User: This minibinder is designed against a peptidyl-tRNA hydrolase from Prymnesiaceae. How does it sit on the enzyme?

Target: MDEDEQLARAIALSLGASPEPLGLLANPHGDARQMYEQTKMVCLVREDLGMGTGKIAAQVAHGALGAYRRCAERSPHNLVAWEMGGEACIVLRVRSRTELDQLLVDADAKGLTTYAVHDAGRTQVEAGTQTVGCIGPGPVRIIDTVTGHLQLYN

Starting design: MKKLRKLVYKIAVKLARIVLKIANKLILKLHKKIRKKLGIKPGQPMADLSPEQREAYKKALAKVLEIFEKAKEIIAEILIIGEKIRKELRKLE

The predicted pose of the binder on its target:
Amino acid sequence: MDEDEQLARAIALSLGASPEPLGLLANPHGDARQMYEQTKMVCLVREDLGMGTGKIAAQVAHGALGAYRRCAERSPHNLVAWEMGGEACIVLRVRSRTELDQLLVDADAKGLTTYAVHDAGRTQVEAGTQTVGCIGPGPVRIIDTVTGHLQLYN
Amino acid sequence: MKKLRKLVYKIAVKLARIVLKIANKLILKLHKKIRKKLGIKPGQPMADLSPEQREAYKKALAKVLEIFEKAKEIIAEILIIGEKIRKELRKLE
Repeated sequence: MDEDEQLARAIALSLGASPEPLGLLANPHGDARQMYEQTKMVCLVREDLGMGTGKIAAQVAHGALGAYRRCAERSPHNLVAWEMGGEACIVLRVRSRTELDQLLVDADAKGLTTYAVHDAGRTQVEAGTQTVGCIGPGPVRIIDTVTGHLQLYN
Repeated sequence: MKKLRKLVYKIAVKLARIVLKIANKLILKLHKKIRKKLGIKPGQPMADLSPEQREAYKKALAKVLEIFEKAKEIIAEILIIGEKIRKELRKLE
């Protein structure tokens, strides 16, 4: 796949379209009653770090803010759809740094906004530790292909 | 002739990117303008809005998303035209 075709696929994924080559890109013949795809944000928490609930809450908040601002710059249509849809935010557990990194890479490859939270080393974890990764806001359909197998953090 | 077909493809993709960038900038600008007009404070979540504010906001945002739908239509037309041109050029090879 040459560079120009890769770019065309990246544009299609950014629009939430099927990456079919030269197809009419996610033909927008969706149901007239539901013109906009359902969206969510997902926050991935490293359970292997043993963070307390207050630390987790703060790190998720940082991640959500970072993902929000990055989405506004890169895919503001997803941000607007997310606000219309009630700002759904799902917190999931991941087991390791390696799993978190791979999920963020996979999400990025699919055109989703990603954001990684790094701790400043003030409590419970070493400085620079990647504690939470956030994906979206973006289409639930696409996000589920990356994170749909993960368990909720509860 | 292969070079010309690649050039047509590059132009089509570049135009599609320009349309997307313009649409994204407009959507972001209108998003900020709508929040300011409706008195929604920076960072205020949807849950803090009154029912009246929330309904007005949702209606305004729906109109903003129509801009993105229009942009998708324009991008599709650009890519379709580009492909038609590439197919005609292939016949000349």

Advisor: All structures and outcomes here come from computation, not experiment. The binder uses two helices and their connecting loop. Its Tyr9, Val13 and Arg17 lie along the target's N-terminal helix, while Asn24, Ile27 and Leu28 gather around target Pro76. Binder Leu61 and Leu65 cover target Val80 and Met84, and binder His31, Arg35 and Tyr57 make polar contacts with target Glu83.

User: What does tryptophan in place of the binder's His31 do?

Advisor: The candidate ranks lower. His31, on the first helix, packs against target Val80 and hydrogen-bonds to Glu83. Tryptophan yields no reliable pose, perhaps because its larger ring cannot fit while keeping that bond.

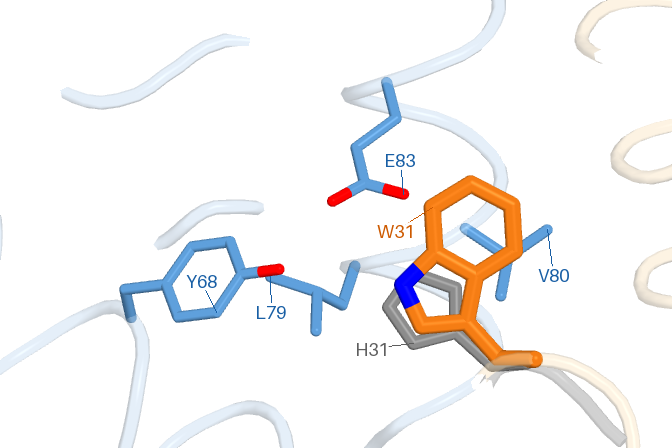
Tryptophan in place of His31, overlaid on the earlier pose near Tyr68, Val80 and Glu83, with the old side chain gray, the new orange and target residues blue. Only one of the repeated predictions is pictured each time, with dashes for its possible hydrogen bonds; the text counts only contacts that most of the models share.

User: And leucine in place of Arg35, one turn along?

Advisor: The modelled interface deteriorates. Arginine forms a salt bridge with target Glu83, which uncharged leucine cannot replace. That loss may be why no dependable placement emerges.

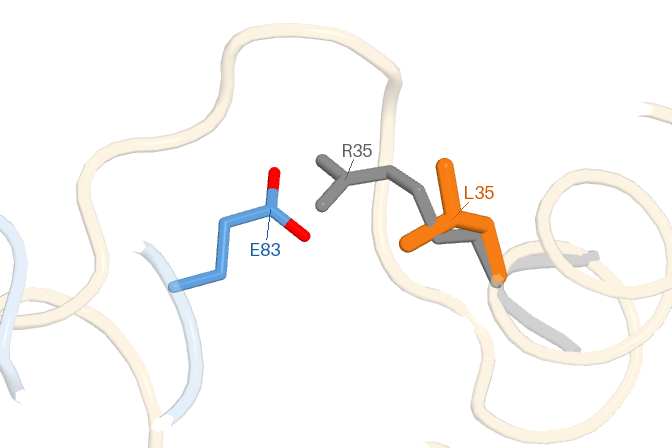
Leucine in place of Arg35, overlaid on the earlier pose beside target Glu83.

User: How about leucine in place of Lys58, on the second helix?

Advisor: It is predicted to bind more weakly. Lys58 only grazes target Met84, and although leucine might seem a natural partner for methionine, the candidate's pose is uncertain. So faint a contact does not explain the result.

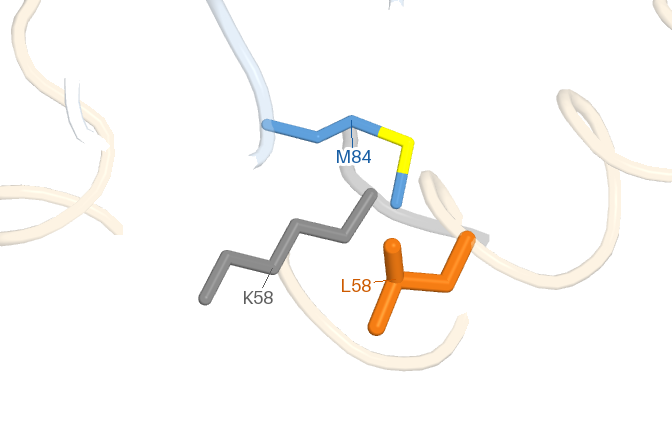
Leucine in place of Lys58, with target Met84.

User: What about leucine in place of Ile85, late in that helix?

Advisor: This ranks higher and becomes the incumbent, the design that further mutations build on and are compared with. Neither side chain touches the target consistently, so contacts offer no explanation. Leucine generally favors helices more than isoleucine does, which could help indirectly.

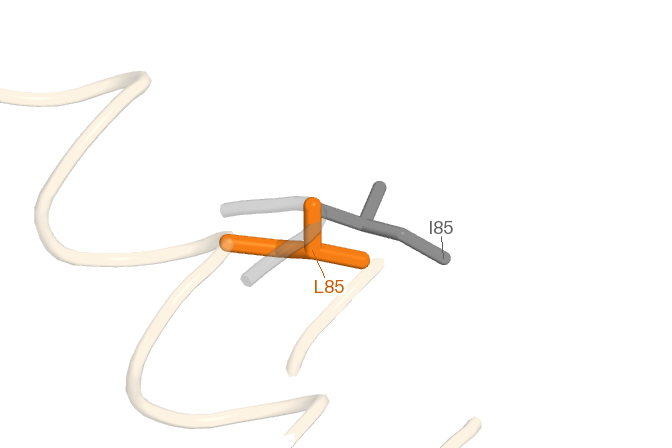
Leucine in place of Ile85, with no target residue near enough to draw.

User: How does tyrosine in place of Phe68 fare?

Advisor: It ranks below the incumbent. There, Phe68 on the second helix rests against target Leu15 and His77. Tyrosine adds only a hydroxyl, yet has no trustworthy pose; the spot may lack room or a partner for that polar group.

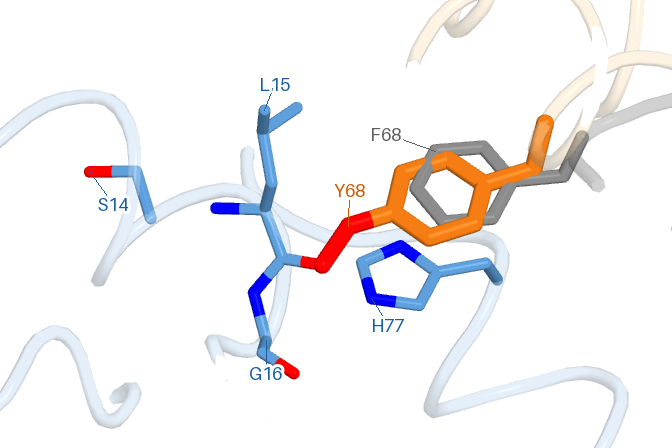
Tyrosine in place of Phe68, near target Leu15, Gly16 and His77.

User: What if tryptophan in place of His31 is added to the Leu85 design?

Advisor: The modelled interface deteriorates sharply. Histidine's contacts with target Val80 and Glu83 again give way to an unresolved pose, which supports the idea that a compact hydrogen-bonding ring suits this site.

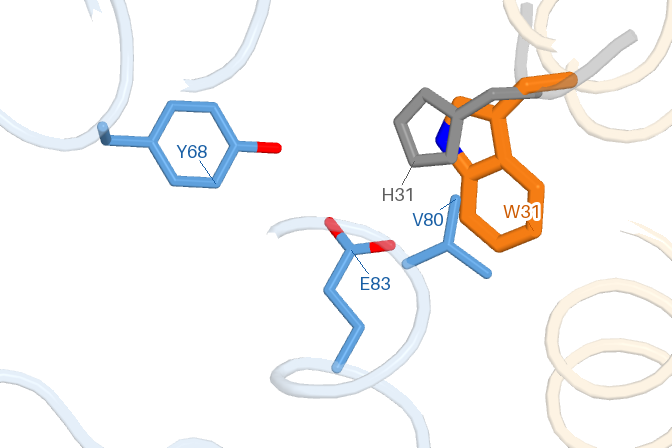
Tryptophan in place of His31, overlaid on the earlier pose by target Tyr68, Val80 and Glu83.

User: And phenylalanine in place of Leu20, midway along the first helix?

Advisor: Predicted binding is much weaker. Leu20 packs against target Leu15, whereas the phenylalanine candidate cannot be placed with confidence. Both residues are hydrophobic, so the ring's size or shape is the likelier problem.

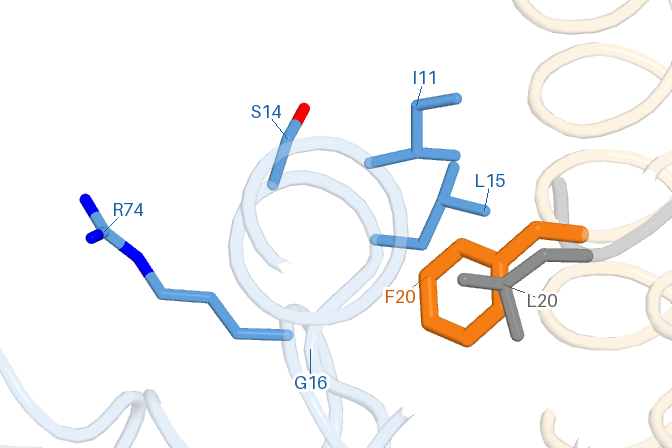
Phenylalanine in place of Leu20, near target Ile11, Leu15 and Arg74.

User: What happens with glutamine in place of Phe68?

Advisor: The candidate ranks far lower. A flexible polar amide replaces the ring lying against target Leu15 and His77, and no reliable pose remains. Glutamine probably covers that surface poorly.

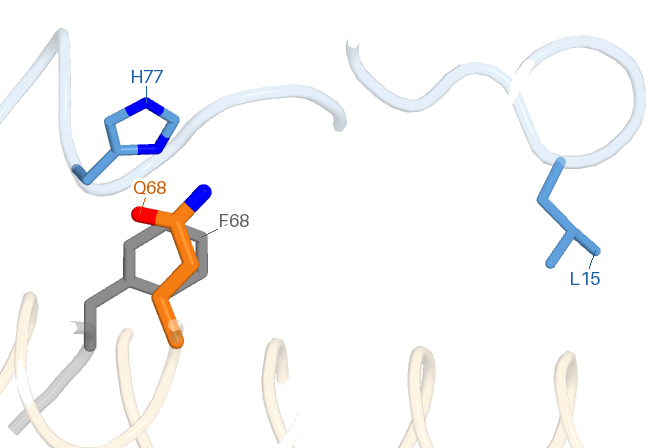
Glutamine in place of Phe68, with target Leu15 and His77.

User: How about alanine in place of Arg17, on the first helix?

Advisor: The modelled interface improves, and the incumbent now carries Ala17 along with Leu85. Arginine packs on target Leu7; alanine just brushes Leu7 and Ile11, while binder Leu20 gains contact with Ile11. Removing a long, charged side chain may let these hydrophobic surfaces settle together.

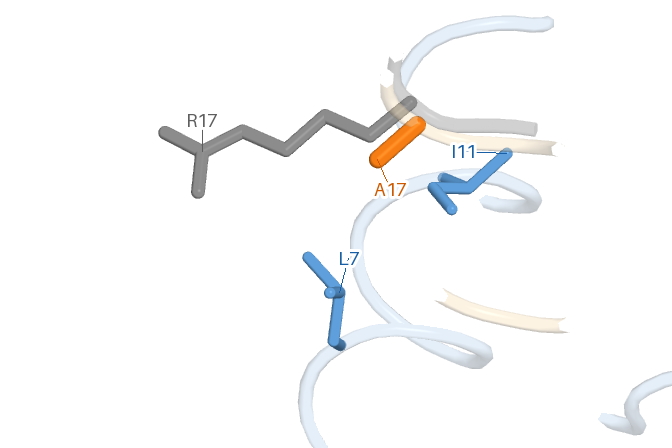
Alanine in place of Arg17, facing target Leu7 and Ile11.

User: What does leucine in place of Arg35 do on this background?

Advisor: It is predicted to bind far more weakly. Leucine again removes the salt bridge to target Glu83 and leaves the pose in doubt, suggesting that this charge pair helps anchor the binder.

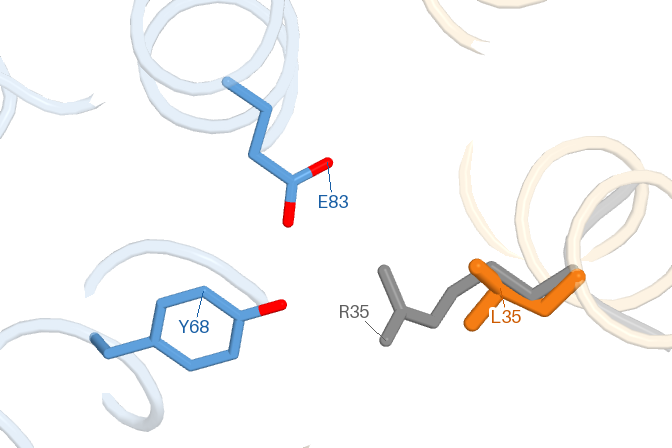
Leucine in place of Arg35, overlaid on the earlier pose near target Tyr68 and Glu83.

User: And isoleucine in place of Lys72, on the second helix?

Advisor: That ranks lower. Isoleucine keeps lysine's contact with target Leu15 and adds Ala32, and binder Glu69 gains a salt bridge to target Arg33. However, binder Lys10 loses its salt bridge to target Asp4, and binder Met46 and Glu66 lose packing on target Glu83 and Met35, respectively. The losses apparently outweigh the gains.

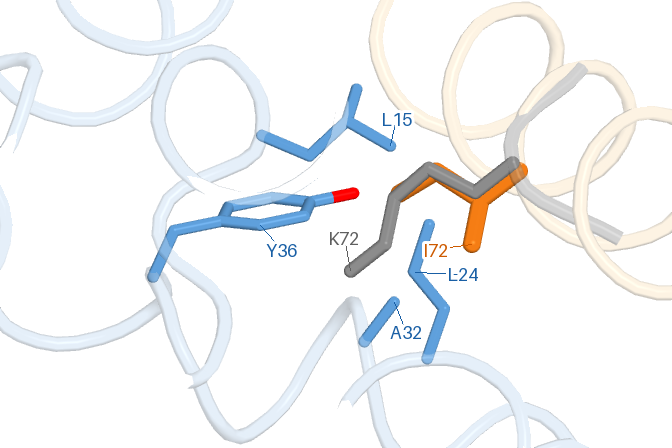
Isoleucine in place of Lys72, among target Leu15, Leu24, Ala32 and Tyr36.

User: What about lysine in place of Ala17?

Advisor: The modelled interface deteriorates greatly. Alanine sits lightly by target Leu7 and Ile11, but lysine packs on Leu15 in a shifted pose. Binder Tyr9 loses its packing on target Asp4 and Glu5, as does binder Lys10 on Asp4. With arginine also ranking below alanine, long positive side chains seem ill suited to this hydrophobic stretch.

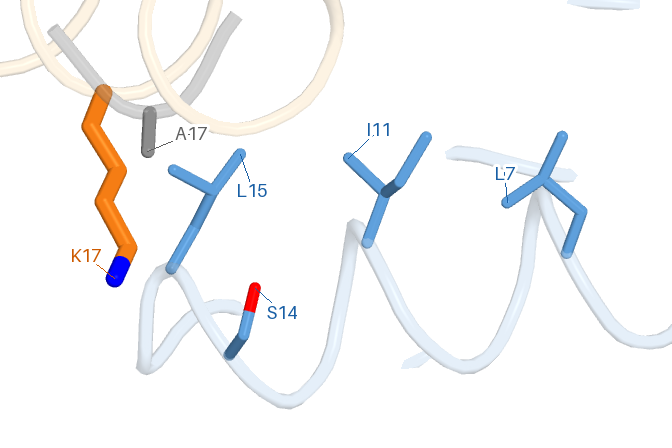
Lysine in place of Ala17, near target Leu7, Ile11 and Leu15.

User: How does tyrosine in place of Leu65 turn out?

Advisor: It falls far below the incumbent in rank. Leu65, on the second helix, nestles among target Tyr36, His77, Val80, Ala81 and Met84. Tyrosine instead lies against the loop residues Gln34, Met35 and Tyr36, presumably too large for the pocket. Some packing appears elsewhere, but binder Met46 loses its backbone hydrogen bond to target Glu87, and Lys10 its salt bridge to target Asp4.

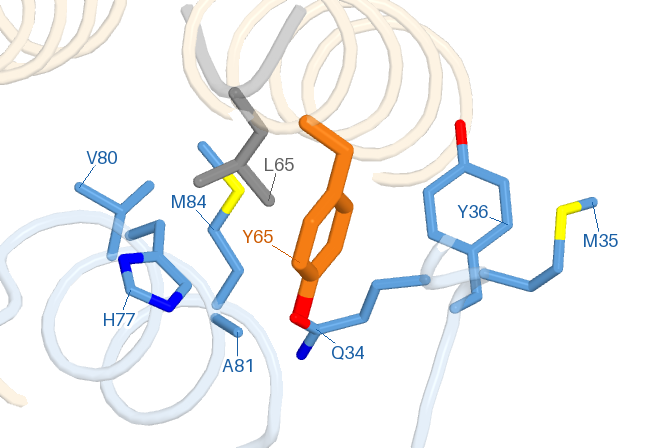
Tyrosine in place of Leu65, with target Gln34, Met35, Tyr36, His77, Val80, Ala81 and Met84.

User: And aspartate in place of Phe68?

Advisor: Much weaker binding is predicted. Short, charged aspartate is a poor substitute for a ring against target Leu15 and His77, and its pose is unreliable. Tyrosine, glutamine and aspartate all add polarity, so this position appears to prefer a nonpolar side chain.

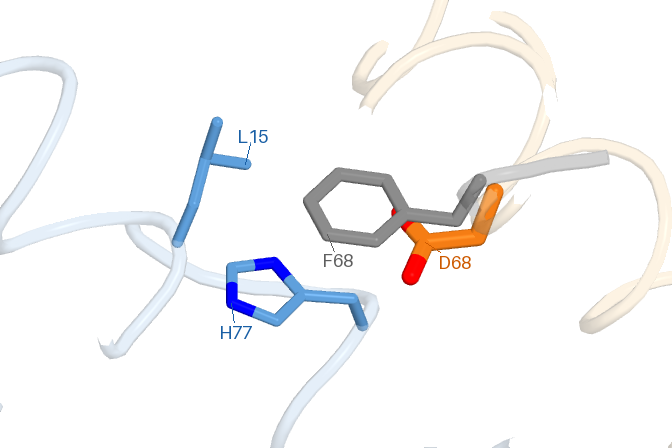
Aspartate in place of Phe68, beside target Leu15 and His77.

User: What does alanine in place of Val13 do on the first helix?

Advisor: The candidate ranks lower. Valine touches target Leu7 and Ala8, whereas alanine reaches only Leu7, and binder Lys10 loses its salt bridge to target Asp4. Valine's extra bulk probably helps seat this end of the helix.

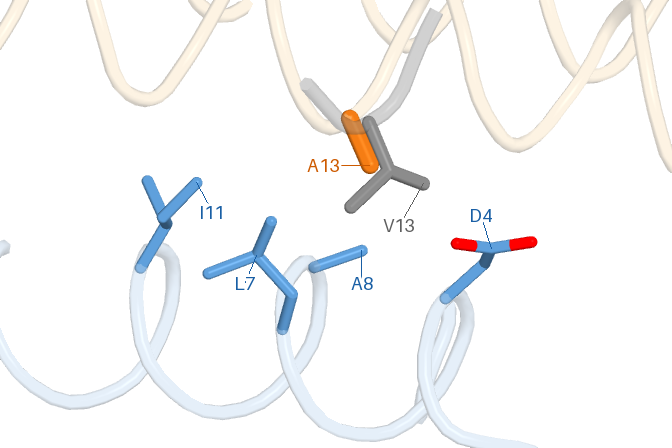
Alanine in place of Val13, near target Asp4, Leu7, Ala8 and Ile11.

User: How about phenylalanine in place of Asn24, also on that helix?

Advisor: The modelled interface deteriorates markedly. Asn24 packs against target Pro76, and phenylalanine gives no convincing pose. Aromatic rings often stack well on proline, but there may be too little space here.

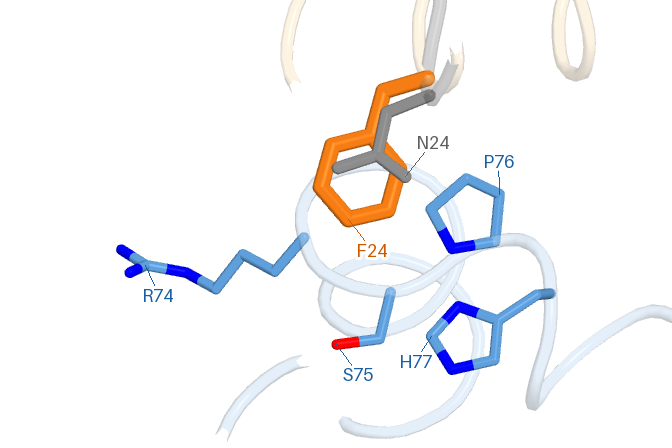
Phenylalanine in place of Asn24, overlaid on the earlier pose by target Arg74, Ser75, Pro76 and His77.

User: And glutamate in place of Ile80, on the second helix?

Advisor: This ranks far higher, so Glu80 joins Ala17 and Leu85 in the incumbent. Isoleucine packs on target Leu25, while glutamate has no lasting target contact. Elsewhere, binder Glu55 gains a salt bridge to target Arg33, Lys58 packs on that same arginine, and Leu28 packs on target Pro76. Some packing disappears, including binder Leu20 on target Ile11. The benefit looks indirect: giving up Leu25 may allow better seating against the Arg33 loop.

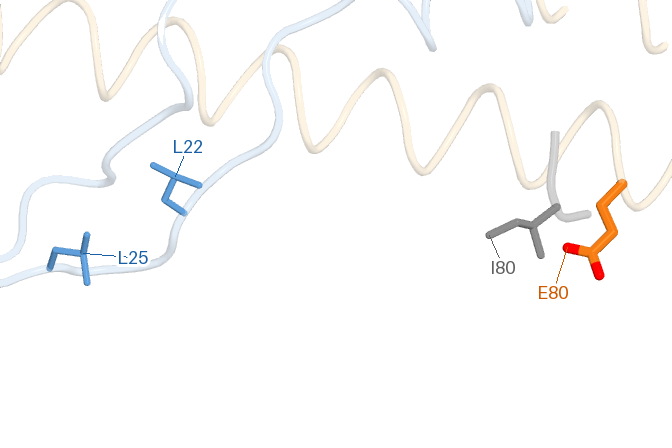
Glutamate in place of Ile80, near target Leu22 and Leu25.

User: What happens with lysine in place of Tyr57, early in the second helix?

Advisor: It is predicted to bind much more weakly. Tyrosine hydrogen-bonds to target Glu83. Lysine could in principle pair with that acid, but it packs on Met84 and the pose shifts. Despite some new packing, binder His31 loses packing on target Glu83, Leu28 on target Ala72, and Lys10 loses its salt bridge to target Asp4. Tyrosine's rigid ring probably positions a hydrogen-bond donor better than a flexible chain can.

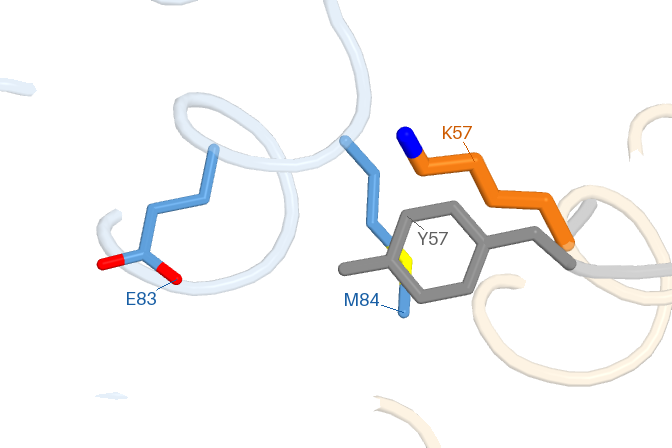
Lysine in place of Tyr57, with the old binder overlaid on the new pose near target Glu83 and Met84.

User: Which design comes out best overall?

Advisor: The one with alanine in place of Arg17, glutamate in place of Ile80 and leucine in place of Ile85. It ranks far higher than the start, and its interface is predicted with confidence.

Final design: MKKLRKLVYKIAVKLAAIVLKIANKLILKLHKKIRKKLGIKPGQPMADLSPEQREAYKKALAKVLEIFEKAKEIIAEILEIGEKLRKELRKLE

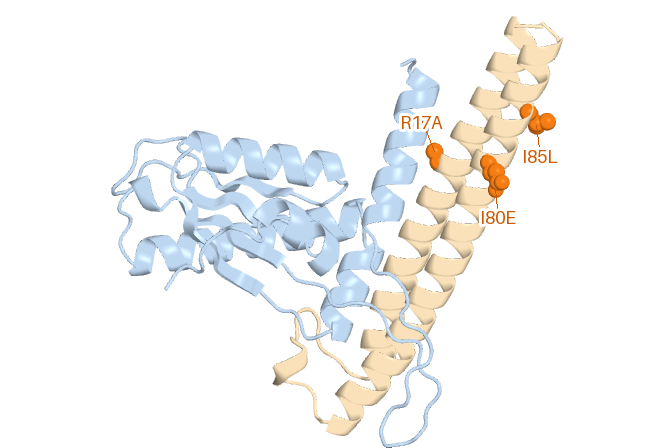
The whole final complex, with the target pale blue, the binder pale orange and the side chains that differ from the start as orange spheres.

User: So what does this target want from a binder?

Advisor: The predictions favor a fitted hydrophobic center with well-placed polar partners around it. Binder position 65 suits leucine, filling the pocket around target Val80, Ala81 and Met84 with Leu61 alongside. Position 68 suits phenylalanine against target Leu15 and His77. Target Glu83 is best served by keeping binder His31, Arg35 and Tyr57 together.

Along the target's N-terminal helix, the models prefer valine at binder position 13 and small alanine at 17, with Lys10 paired to target Asp4. They also favor keeping binder Lys58 and Lys72, and the best design pairs its Glu55 with target Arg33. Glutamate at binder position 80 and leucine at 85 help without steady target contact, so positions outside the interface deserve attention too.

The predictions argue against bulky aromatics at binder positions 20, 24, 31 and 65, polar groups at 68, long positive side chains at 17, and the loss of any polar partner of target Glu83.